Student: What are the two sequences?

Tutor: The target is a kinesin motor domain-containing protein from Mesangiospermae, possibly just one domain of it: MPFSREEEALIAAHRKEIENTMEIVREEMNLLAEVDQPGSLIDDYVTQLSFLLSRKAAGLVSLQARLSRFQQRLKEQEILSRKKSSR

The starting design is a 90-residue minibinder: GRRRRRRRRIRILIRIAIRQMKEQMRDFRENAPGNGEGDKELKKFFKQIMRSMIKQIKQMLRRLDDDDDDDDDDEEIEEELEELEELVEA

Folding the sequences together gives this model.
Amino acid sequence: MPFSREEEALIAAHRKEIENTMEIVREEMNLLAEVDQPGSLIDDYVTQLSFLLSRKAAGLVSLQARLSRFQQRLKEQEILSRKKSSR
Amino acid sequence: GRRRRRRRRIRILIRIAIRQMKEQMRDFRENAPGNGEGDKELKKFFKQIMRSMIKQIKQMLRRLDDDDDDDDDDEEIEEELEELEELVEA
């Protein structure tokens, strides 16, 4: 029973990370358009790109951590279910 | 002009990012991985990313600083950044 709510929360977290990633991608596209313009500064491009990539990495790691915890809970619930069944 | 619009856009980007980072840090703590071998490395890696982003934000703010800047906006950003630093290191 708490299992279905945990599943819903994981799916919601995944959906949110997709939305955040799409926002970051839009910012990357704007950055590319900016760097193509005359007078652009390569240092500004590198600094902003590094930051955008770090934001993507944070989202990726956060979602992976959630998934890892969910997988661990699945294994724990399976063990408890087998324990009840054998008695 | 164009330079001023870009600096304003960067400030907006920084503020949005700090809010997202605070949410991510709180979420990570509530849903932190267990204590398995890979889980400890994932926690370390996540904190390293957060610390790197804080350093990047400070660098970006220094590049925006000039003699006649938007002091009120920068002060708010620095306050939000301090809150984020406390969340990361707590």

Student: Where do they meet?

Tutor: Mainly along a helical stretch of the target from D44 to R69. Binder helices 1 and 2 cover a largely nonpolar strip there, formed by target F51, A57, A58, V61 and A65, with charged residues at either end. All structures and effects on binding here are computed predictions, not measurements.

Student: What does the first trial, L13K, A17G and F46Q, do?

Tutor: Predicted binding is much weaker. Binder L13 rests against target E27 and F51, whereas lysine hydrogen-bonds to target Q48. Glycine at 17 nearly loses touch with target F51 and R55, and glutamine at 46 keeps target V61 but gives up A58. Thinner nonpolar packing is a plausible cause, though no single substitution is isolated.

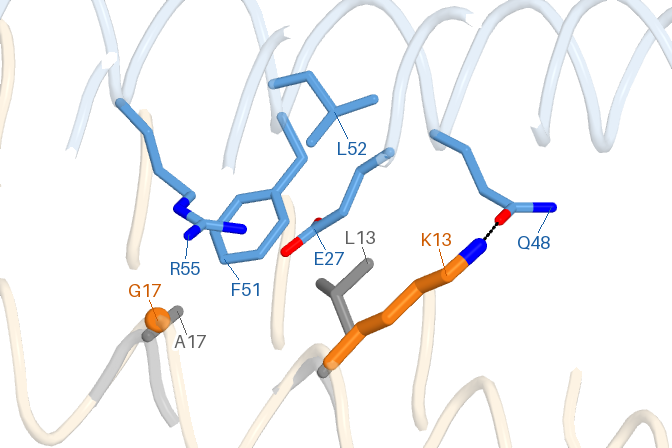
L13K and A17G near target E27, Q48, F51 and R55, with old side chains gray, new ones orange and target residues blue. Here and below, any dashes link polar atoms that lie close in one sampled model; only those that persist from model to model count as bonds in the text.

Student: And R2K, N31L and M53R?

Tutor: The calculation strongly disfavors them. It finds no reliable placement for the binder, so the new contacts are unknown. Originally, binder R2 lies against target Q37, N31 against target R66, and M53 against target F51, S54 and R55. Arginine at 53 would bring a positive charge beside target R55, which may contribute.

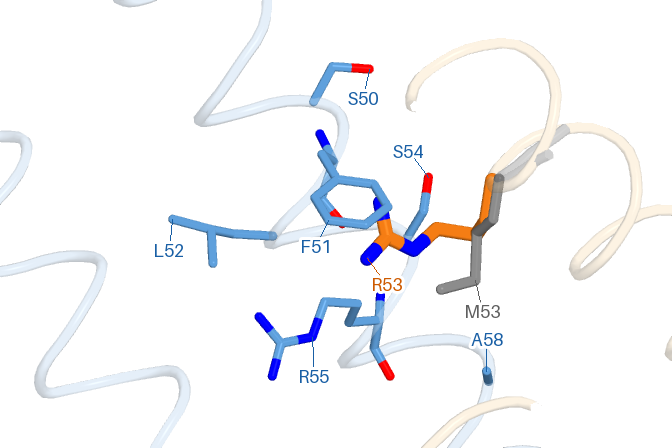
M53R, overlaid on the earlier pose, near target F51, S54 and R55.

Student: How do D27Y, N31Y and P33M fare?

Tutor: Computed binding goes down sharply, again without a trustworthy pose. Tyrosine cannot replace the salt bridge from binder D27 to target R66. The other two substitutions alter binder N31, also against that arginine, and the loop proline that touches target A65.

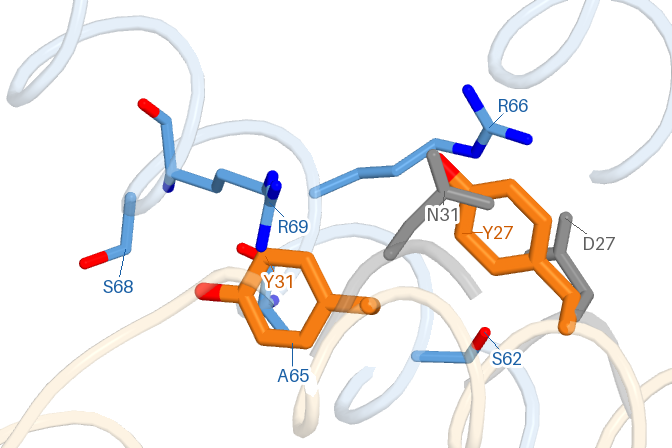
N31Y and D27Y, overlaid on the earlier pose, near target A65, R66 and R69.

Student: What about A17H, D27L and M60Q?

Tutor: They rank far lower, and the docking is uncertain. Histidine may crowd the spot where binder A17 meets target F51 and R55. Leucine removes the charge paired with target R66, and glutamine puts a polar group where binder M60 covers target T47 and F51.

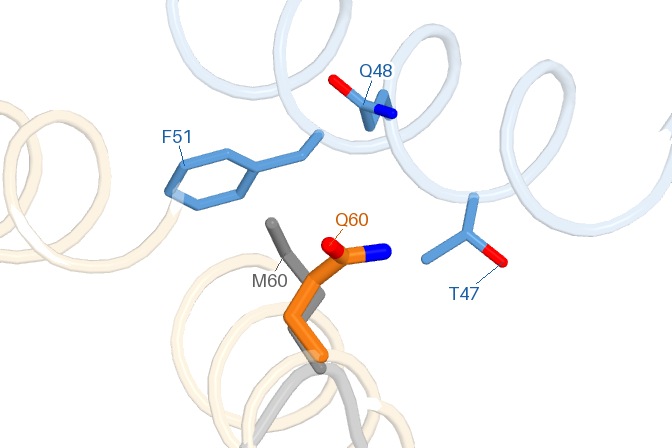
M60Q, overlaid on the earlier pose, near target T47, Q48 and F51.

Student: What happens with P33E and M53Y?

Tutor: The pair is predicted to impair binding severely, leaving no dependable arrangement. A rigid tyrosine may fit poorly where the flexible methionine meets target F51, S54 and R55. Replacing the proline could also loosen the binder loop beside target A65.

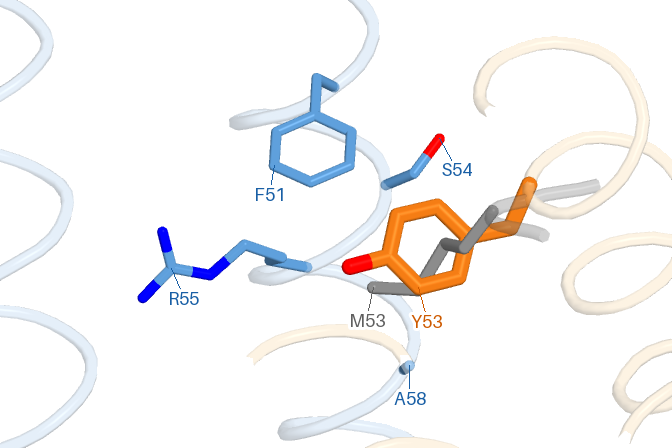
M53Y near target F51, S54, R55 and A58.

Student: And E23F, Q24S and M60T?

Tutor: Predicted binding is far weaker, with the pose unresolved. Binder E23 loses the charge that pairs with target K16, while binder Q24 only grazes the target to begin with. Threonine at 60 is short and branched, so it may not reach target T47 and F51 as methionine does.

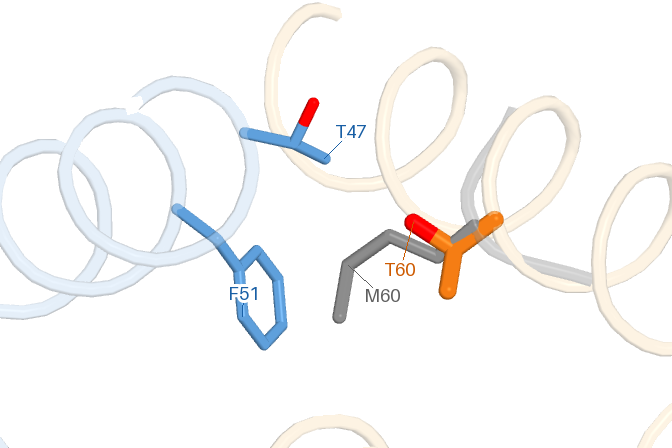
M60T, overlaid on the earlier pose, near target T47 and F51.

Student: What comes of E23H, I49R and R63K?

Tutor: This set is heavily disfavored, and no convincing complex emerges. Binder I49 sits on target A57, A58 and V61, a nonpolar patch with little to offer a charged arginine. The salt bridges from binder E23 to target K16 and binder R63 to target D44 may suffer too, although lysine keeps the positive charge.

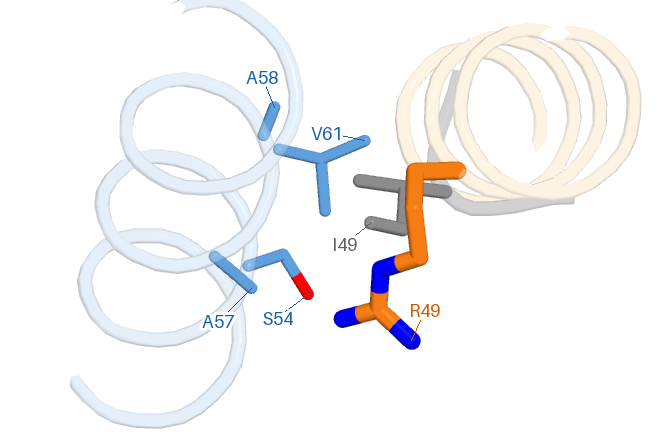
I49R near target S54, A57, A58 and V61.

Student: How about L13K, Q56D and V88I?

Tutor: Predicted binding is stronger, and this becomes the running best. Binder Q56 hydrogen-bonds to target S50 and S54. The shorter aspartate keeps the S50 bond, packs against target S50 and F51, and bonds to the F51 backbone. Nearby, binder I49, Q59 and M60 gain contacts with target S54, T47 and Q48, respectively, while binder A17 and Q20 let go of target R55.

Neither K13 nor I88 in the binder touches the target consistently. Closer seating of helix 2 may explain the gain, but D56 cannot take sole credit. Since L13K is tolerated here, suspicion for the first trial shifts toward A17G or F46Q.

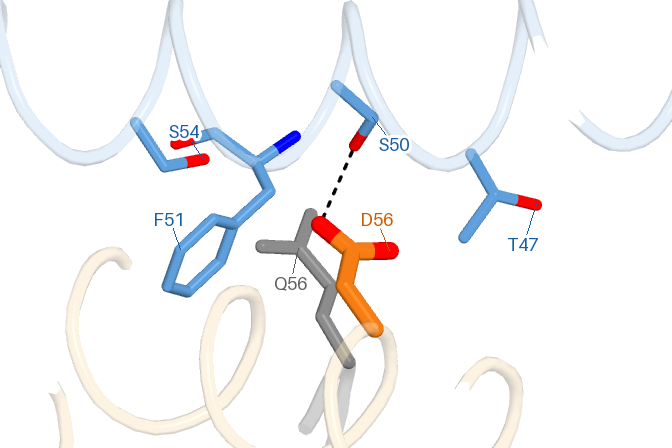
Q56D near target T47, S50, F51 and S54.

Student: On that design, what do A17L, Q24E and F28E do?

Tutor: Computed binding drops steeply, and the binder has no reliable position. Binder Q24 makes little contact, but leucine at 17 adds bulk beside target F51, and glutamate at 28 replaces the ring on target A65 with a charge. Glycine, histidine and leucine at 17 all appear in low-ranking variants, suggesting that alanine is a good size.

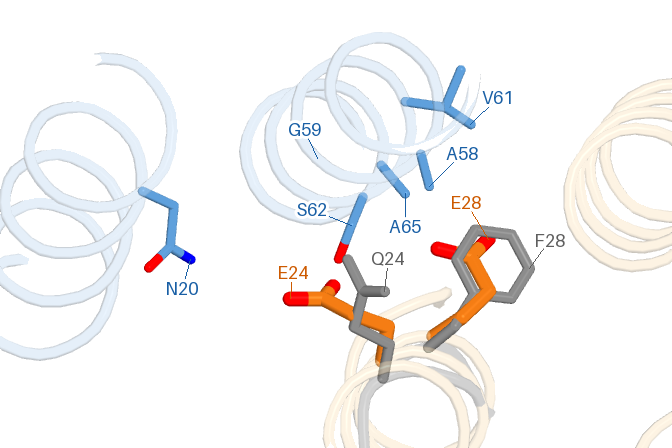
F28E and Q24E, overlaid on the earlier pose, near target A58, G59, S62 and A65.

Student: And F28Y, E30D and F46Y?

Tutor: The ranking is about the same, so the running best stays. Binder Y28 lies on target S62 and A65, and Y46 retains target A58 and V61. Binder D30 only brushes target R69, and the bond from binder Q59 to target T47 is lost. Both aromatic positions seem to accept a hydroxyl when the ring remains.

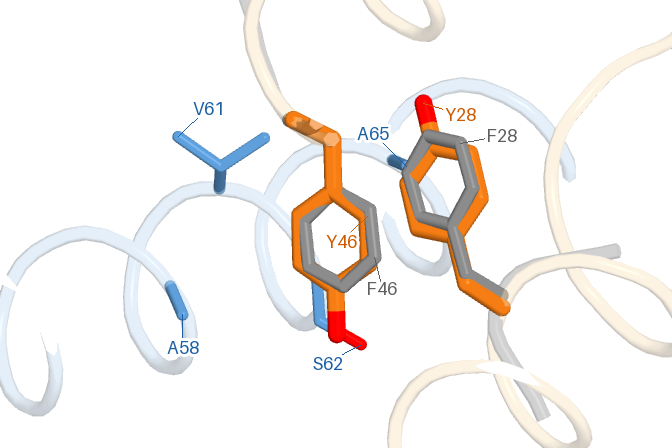
F46Y and F28Y near target A58, V61, S62 and A65.

Student: What about F28E, E30D and L42Y?

Tutor: They rank lower. Glutamate at 28 leaves target A65, and tyrosine at 42 keeps A65 but loses the leucine's contact with target V61. Binder N31, P33 and F46 also shed contacts. D30 stays clear of the target and is tolerated in the previous trial, so disturbed packing from the other two is the likelier cause.

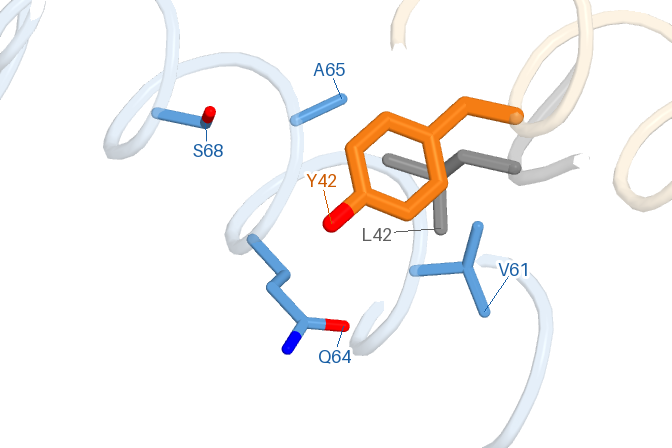
L42Y near target V61, Q64, A65 and S68.

Student: How do L42V, S52D and M53F turn out?

Tutor: Computed binding goes down. The shorter valine scarcely reaches target V61 and A65, and binder F28 and P33 also lose A65. Phenylalanine at 53 holds target F51 and S54 but drops R55, while aspartate at 52 makes no lasting contact. New interactions, including a salt bridge from binder K13 to target E34, apparently fail to compensate.

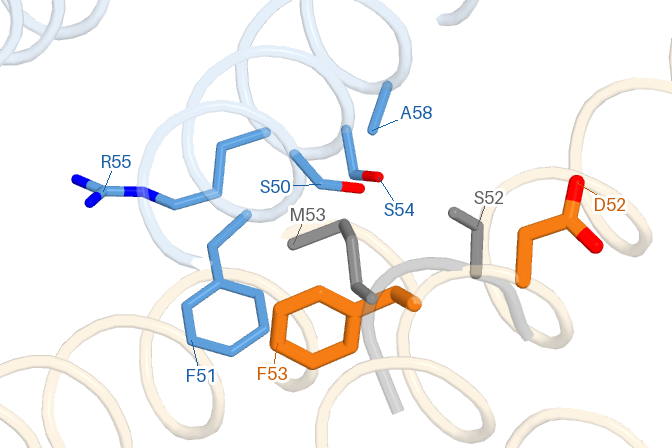
M53F and S52D near target S50, F51, S54 and R55.

Student: And G34Y with R63I?

Tutor: Predicted binding is essentially unchanged, and neither is kept. Tyrosine in the binder loop only skims target R69, Q72 and E76. Isoleucine gives up the salt bridge to target D44, and binder Q59 loses its bond to target T47. That bridge seems dispensable, unless the tyrosine offsets its loss.

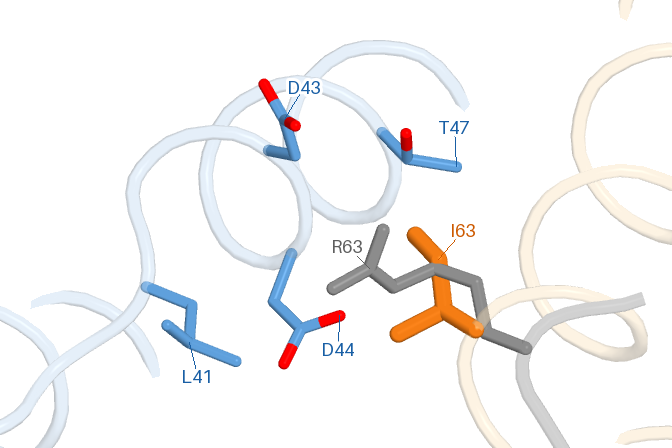
R63I near target L41, D43, D44 and T47.

Student: What do Q24D and Q59K do?

Tutor: They are predicted to improve binding, and both join the running best. Binder position 24 goes from grazing target A58 and G59 to no regular contact. Lysine at 59 still lies against target T47, without the glutamine's hydrogen bond. These contacts do not explain the gain.

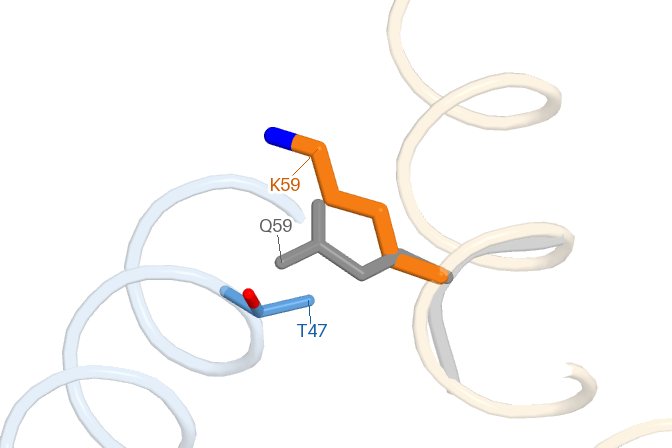
Q59K beside target T47.

Student: From there, how about N31F and F46Q?

Tutor: The variant ranks much lower. Phenylalanine at 31 extends the asparagine's contact with target R66 to A65 and R69, but binder P33 and L42 lose target A65, and binder F28 shifts from target S62 toward V61. Glutamine at 46 again gives up target A58. Both variants containing F46Q fall far, which hints that the ring matters.

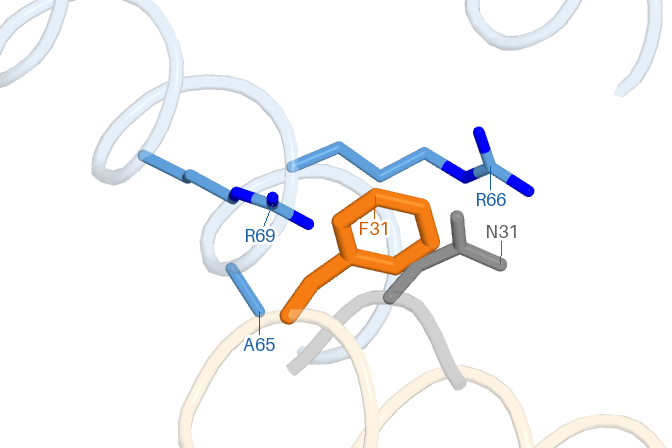
N31F near target A65, R66 and R69.

Student: And E30W with R63Y?

Tutor: Predicted binding is weaker. In the running best, binder E30 makes a backbone hydrogen bond with target R69, whereas tryptophan has no stable contact. Tyrosine at 63 stays against target D44 and trades the salt bridge for a hydrogen bond to target T47. Since the R63I variant loses that bridge without apparent cost, the tryptophan or the tyrosine's bulk may be responsible.

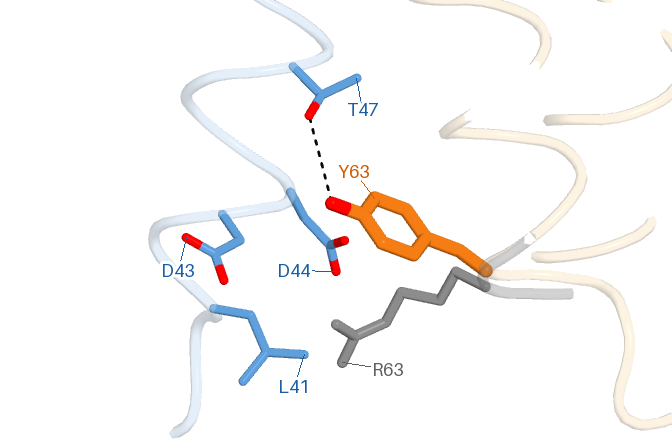
R63Y near target L41, D43, D44 and T47.

Student: Which design is best overall?

Tutor: The one carrying L13K, Q24D, Q56D, Q59K and V88I. It ranks far higher than the start, and its interface is predicted with confidence: GRRRRRRRRIRIKIRIAIRQMKEDMRDFRENAPGNGEGDKELKKFFKQIMRSMIKDIKKMLRRLDDDDDDDDDDEEIEEELEELEELIEA

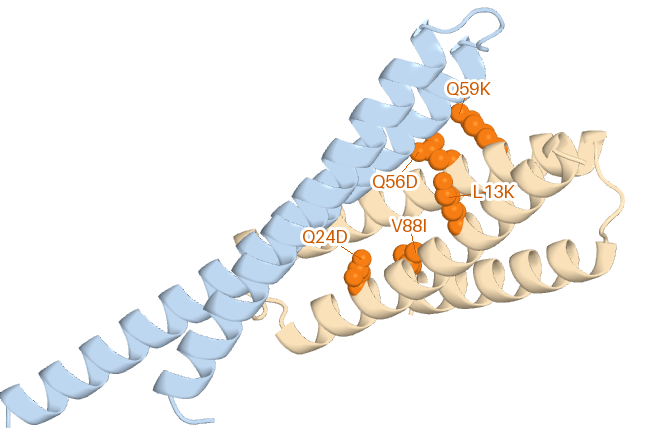
The final complex, with the target pale blue, the binder pale orange and side chains that differ from the start as orange spheres.

Student: What does this target want from a binder?

Tutor: The predictions favor close nonpolar packing along its helix, although the grouped substitutions make each preference an inference. Around target F51, they favor a small alanine at binder position 17, flexible methionines at 53 and 60, and isoleucine at 57. The strip from target A57 to A65 suits binder L42, F45, I49 and loop residue P33, with phenylalanine or tyrosine at 28 and 46.

Among polar residues, the favored design has binder D56 bonding to target S50 and the F51 backbone, K59 against target T47, D27 and N31 at target R66, and E30 at target R69. The salt bridge from binder R63 to target D44 looks optional.

The calculations argue against charges at binder positions 28, 49 and 53, glutamine at 46, and polar replacements at 60. They also discourage resizing 17 or 42 and adding rings at 31 or 53.